Student: What is the target, and how does the starting design sit on it?
The target is a quercetin dioxygenase-like cupin family protein from Actinomycetes: MTSRSATGTGPAGRTAREADEARVLCDTRALAESPPLPGGVLWKLAESGRQLDANVVRLAPGDRITAHTETQLDVMLLVVSGDGVLGAGPADEPRPLTEGALAWLPHGAPRSITAGETGLTYVTVHPRRPGMRIGTRPGT
The starting design is an 80-residue minibinder: VYRADDDDNLNLGPGDIVTFDDGTEIPVSSGTIKAKKNAEIEFSPIEETDEYIDARAEMYYEDDDGRFRIEDFTFPIEKE

Tutor: Every structure and outcome here is a prediction, not a measurement. The binder's I17, T19 and F43 pair backbones with the target's M132–G135 stretch, while its L12, V18 and F43 cover the target's M132 and I134. Elsewhere, binder R67 and F68 reach target D63 and G39–G40, respectively. This design is our first baseline.

Student: After D16E, D54L and F68L, does binding go down?

Tutor: Yes, predicted binding falls sharply, with no reliable placement. Binder D16 rests on target T136 and F68 on the glycine pair, while D54 has no steady partner. Losing a flat ring against exposed backbone may matter, but the changes are not separated.

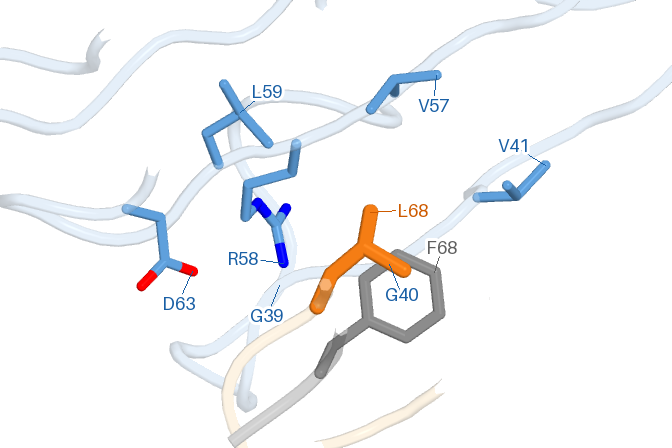
F68L near target G39, G40 and L59, with the old side chain gray, the new one orange and target residues blue. The close-ups each come from a single predicted structure, whose polar contacts are dashed; some don't hold up in repeat predictions, and the text doesn't count them.

Student: Do Y60F, F68A and I77V compromise binding?

Tutor: Yes, severely, in the prediction, and the pose is uncertain. All three trim side chains near the target: Y60 by its V41, F68 by its glycines, and I77 at the fringe of its M132 and I134.

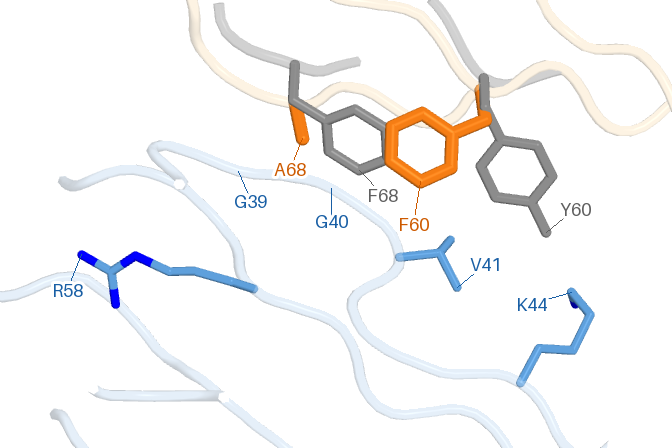
F68A and Y60F overlaid on the baseline pose, near target G39, G40 and V41.

Student: Rate D21E, P45I and R69V: helps, hurts or neutral?

Tutor: The set helps predicted binding and becomes the baseline. The longer E21 gains a salt bridge to target R128. I45 has the backbone NH that proline lacks, and hydrogen-bonds to target P130. V69 lies against target R64, plausibly suiting it better than another positive charge. Binder D63 also bridges to that arginine, while R67 loses its salt bridge.

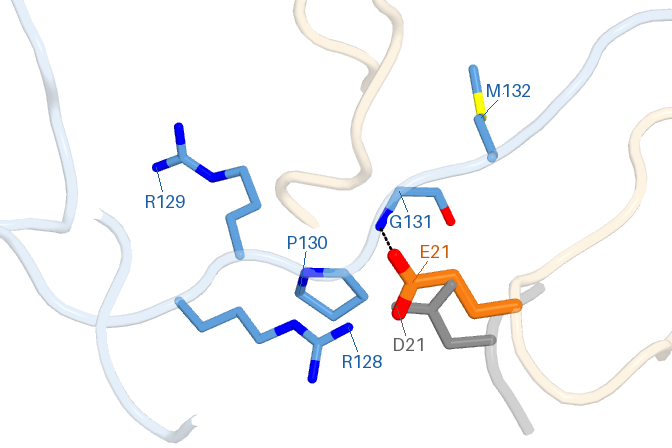
D21E beside target R128, P130 and G131.

Student: Your call on E25H, A55K, R56K and E71R: keep, cut or indifferent?

Tutor: Cut; modelled binding is far worse, with no dependable pose. In the baseline, E25 has no steady contact, A55 and E71 graze the target, and R56 sits between its E70 and R129. Added positive charge may suit this arginine-rich site poorly.

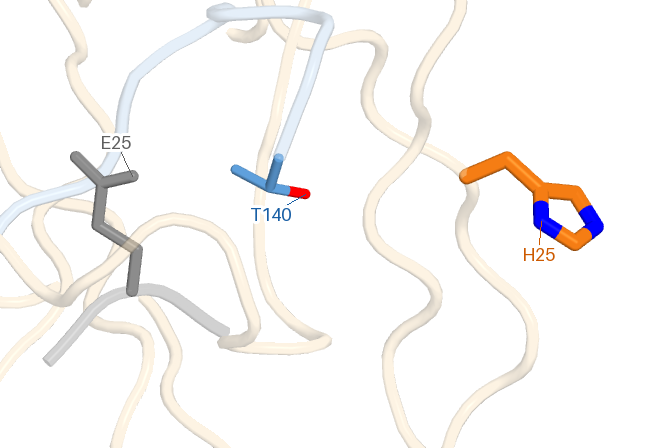
E25H overlaid on the baseline pose, near target T140.

Student: How does the mutant with G15P, E21L, I45L and R67Y bind?

Tutor: Far more weakly than the baseline, by prediction, and its placement is unresolved. Leucine cannot keep E21's bridge to target R128, and proline restricts the loop near target R137. The swaps beside target M132 (I45) and G62 (R67) could also contribute.

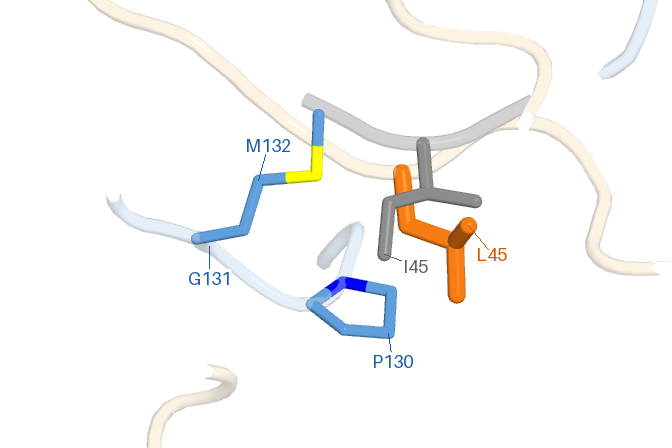
I45L beside target P130, G131 and M132.

Student: Would I46L with R67K loosen the grip?

Tutor: No, the expected grip is about the same, so the baseline stays. L46 keeps isoleucine's contacts with target Q72 and R129. K67 stays against target G62 and adds a hydrogen bond to the P61 backbone, without evident benefit.

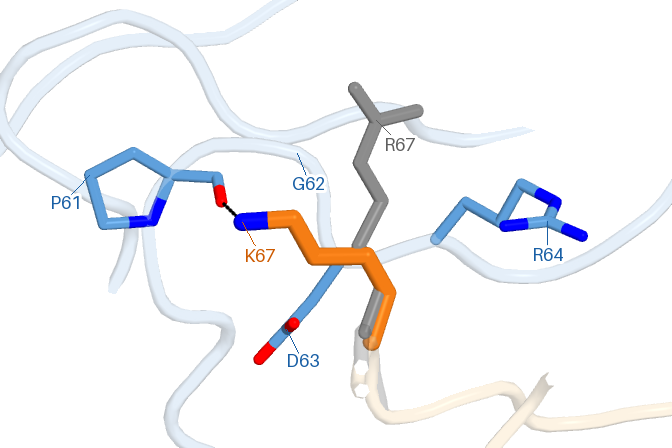
R67K beside target P61 and G62.

Student: Does binding drop after V18D, E42R, F68L and D72E?

Tutor: Yes, computed binding drops steeply, leaving no trustworthy pose. V18D puts charge beside the target's greasy M132, and E42R turns a partner of its K44 into a like charge. F68L removes the ring from its G39, G40 and L59, and D72E lengthens the acid beside its H68. Any could be responsible.

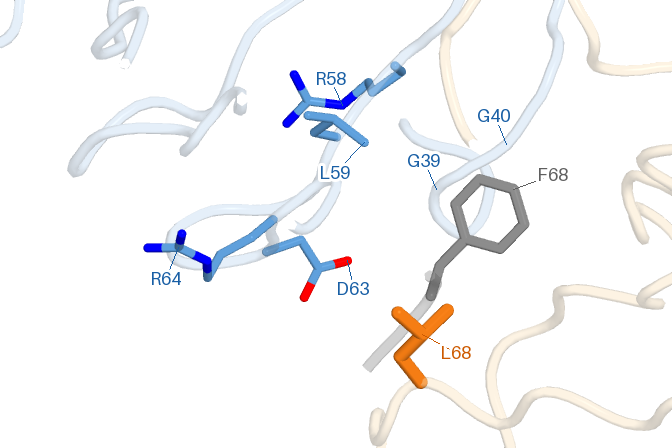
F68L near target G39, G40, L59 and D63.

Student: Do D16F and I46L compromise binding?

Tutor: No, they are a predicted improvement and join the baseline. The partners stay the same: target T136 for F16, and Q72 and R129 for L46. Since I46L made little difference alongside R67K, I suspect the ring, which offers threonine's methyl group more nonpolar surface than aspartate does.

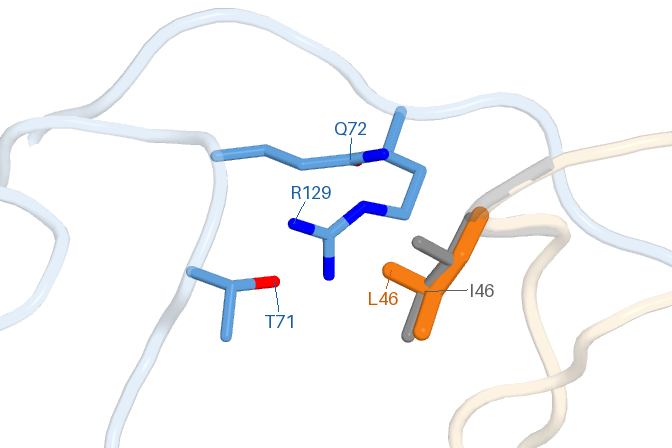
I46L beside target Q72 and R129.

Student: How do F16M, R56K and I77F rate?

Tutor: They hurt predicted binding badly. Yet M16 touches target G135 and T136, K56 bridges to target E70, and F77 settles onto target M132 and I134. Binder L12 loses I134, perhaps through crowding, but the contacts do not explain so large a fall.

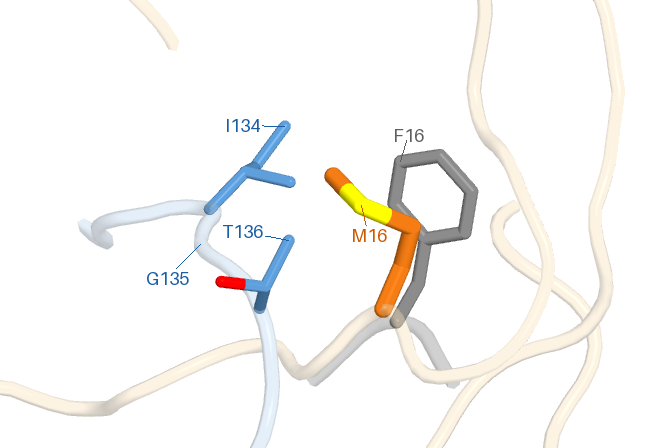
F16M beside target G135 and T136.

Student: Keep or cut Y2F, R56Y, R67K and D72P?

Tutor: Keep; modelled binding improves, making this the baseline. Y56 lies against target R129, replacing a like charge with a ring that suits arginine's flat end, and binder S44 now hydrogen-bonds to R129 too. P72 gives up a hydrogen bond to target H68 but nestles against it and I65. K67 bonds to target P61, and F2 brushes target I134. The credit cannot be divided.

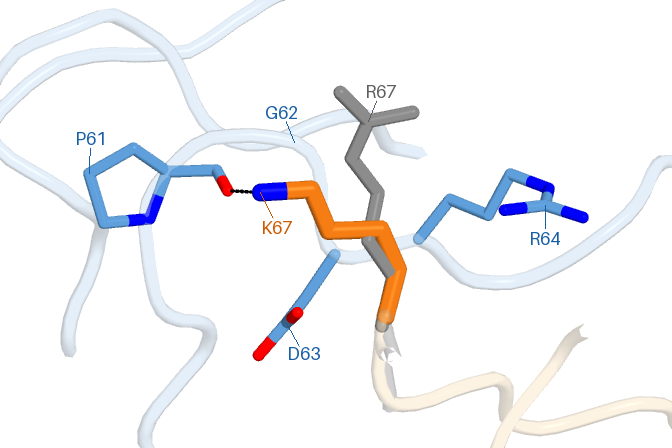
R67K next to target P61, G62 and D63.

Student: Describe binding with F16Y, Y56W and D63W.

Tutor: It is predicted to be much weaker than the baseline's. Y16 keeps its contacts, and W56 extends to target H68 and E70. However, binder W63 finds no steady partner in place of the salt bridge to target R64, and nearby K67 and F68 each lose a contact. That patch is my suspect.

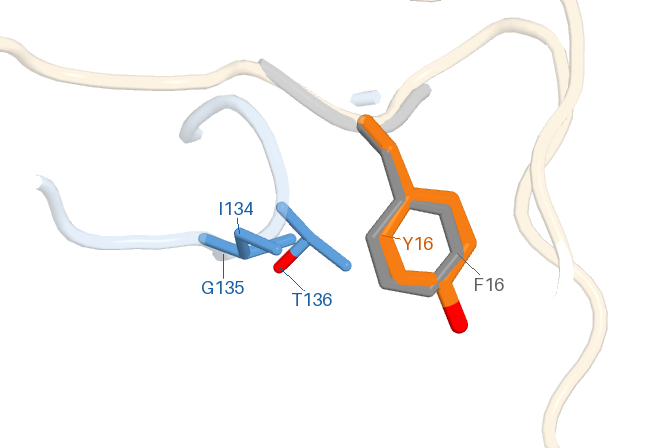
F16Y beside target G135 and T136.

Student: Would F16I, L46F, E71V and F75M cost grip?

Tutor: Yes, the expected grip loosens greatly, and no clear pose emerges. These positions face target T136, Q72, T66 and I134, respectively. Phenylalanine may be too bulky at 46, but that is a guess.

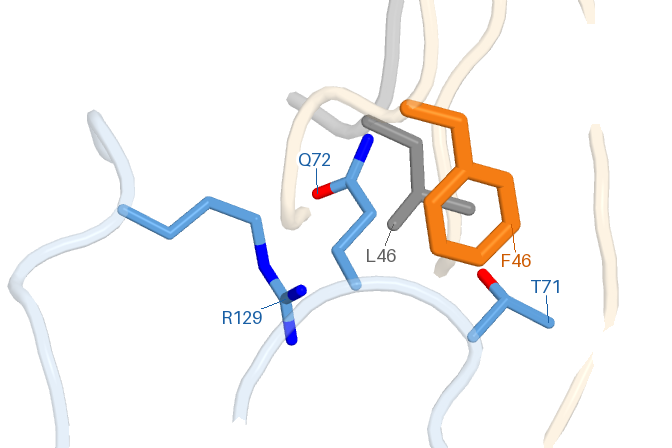
L46F overlaid on the baseline pose, near target Q72 and R129.

Student: Does binding go down with L12V, F16Q and V18I?

Tutor: Yes, predicted binding declines. The shorter V12 hardly reaches target I134, and polar Q16 loses target T136. I18 stays on target M132, but binder I53 comes off it. Thinner nonpolar cover may outweigh a new bridge from binder E80 to target R137.

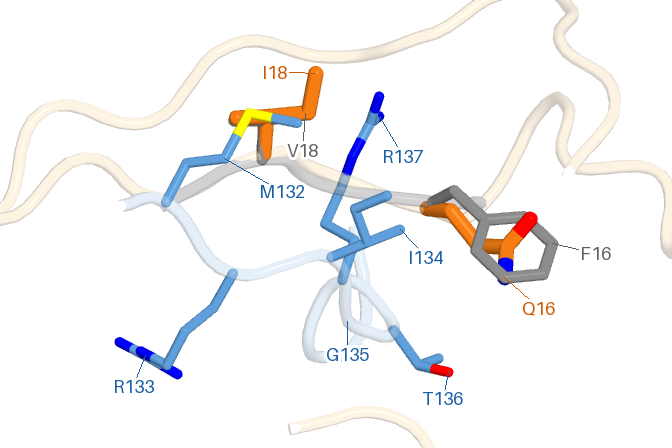
F16Q and V18I along target M132–R137.

Student: Is binding compromised by F16W and I70H?

Tutor: No, it roughly matches the baseline in the prediction, so neither is kept. W16 extends its reach to target I134. H70 retains isoleucine's backbone bonds to target R64 and T66 and its contact with I65, which may explain the tolerance.

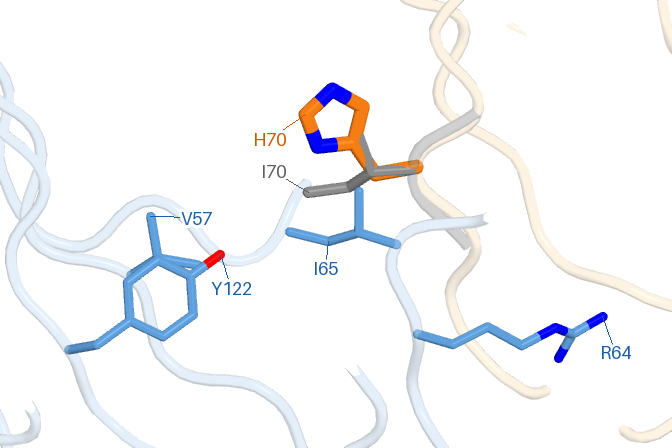
I70H beside target R64 and I65.

Student: Do V69Y and F75Y help or hurt?

Tutor: They hurt computed binding greatly, and the placement becomes doubtful. Tyrosine may fit against target R64 less well than compact, strand-favoring valine, while Y75 adds a hydroxyl near nonpolar target I134.

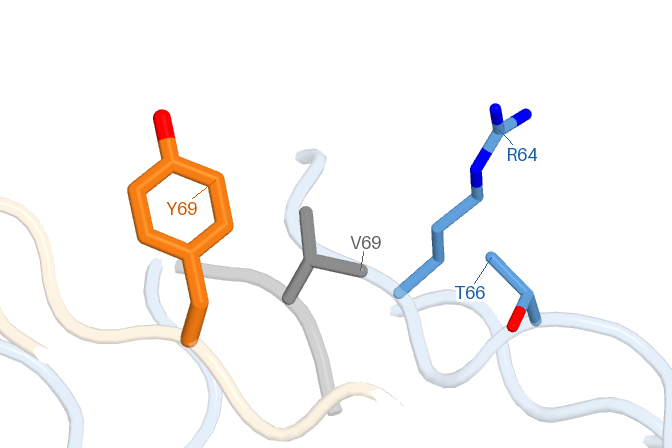
V69Y near target R64 and T66.

Student: What is your call on G15N, V69Y and I70Q?

Tutor: Cut; predicted binding is far worse. N15 keeps its backbone bond to target R137, but Y69 loses target R64. Q70 leaves the R64–T66 strand and only skims target K44, and binder D63 loses its salt bridge. Both V69Y mutants fare badly, though neither isolates it.

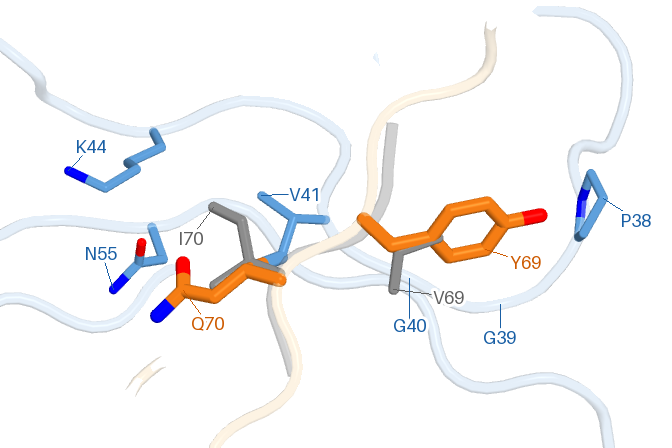
I70Q and V69Y near target G39–V41 and K44, with the baseline binder overlaid on the new pose.

Student: Which design comes out best?

Tutor: The one carrying Y2F, D16F, D21E, P45I, I46L, R56Y, R67K, R69V and D72P. Its modelled interface is confident, and its predicted binding is far better than the start's.
Its sequence is: VFRADDDDNLNLGPGFIVTFEDGTEIPVSSGTIKAKKNAEIEFSILEETDEYIDAYAEMYYEDDDGKFVIEPFTFPIEKE

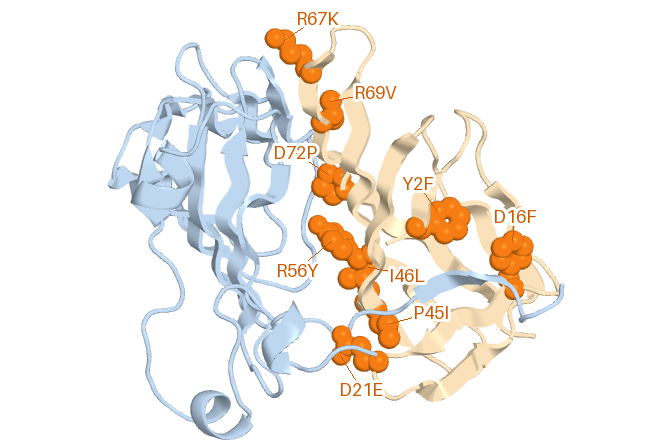
The final complex, with the target pale blue, the binder pale orange and changed side chains as orange spheres.

Student: So what does this target want?

Tutor: The predictions favor backbone pairing in two places: binder 15–19 and 43–45 along target P130–R137, and binder 68–70 along target R64–T66. They favor nonpolar L12, V18, F43, I45 and I53 around target M132 and I134, and aromatic rings at binder 16, 56 and 68. Acids at binder 21, 42 and 63 meet target R128, K44 and R64, while compact V69 and P72 fit along target R64–H68.

They disfavor mutants that remove those acids, shrink L12 or F68, put charge at 18 or place tyrosine at 69. These changes all come in groups, so each warning is an inference.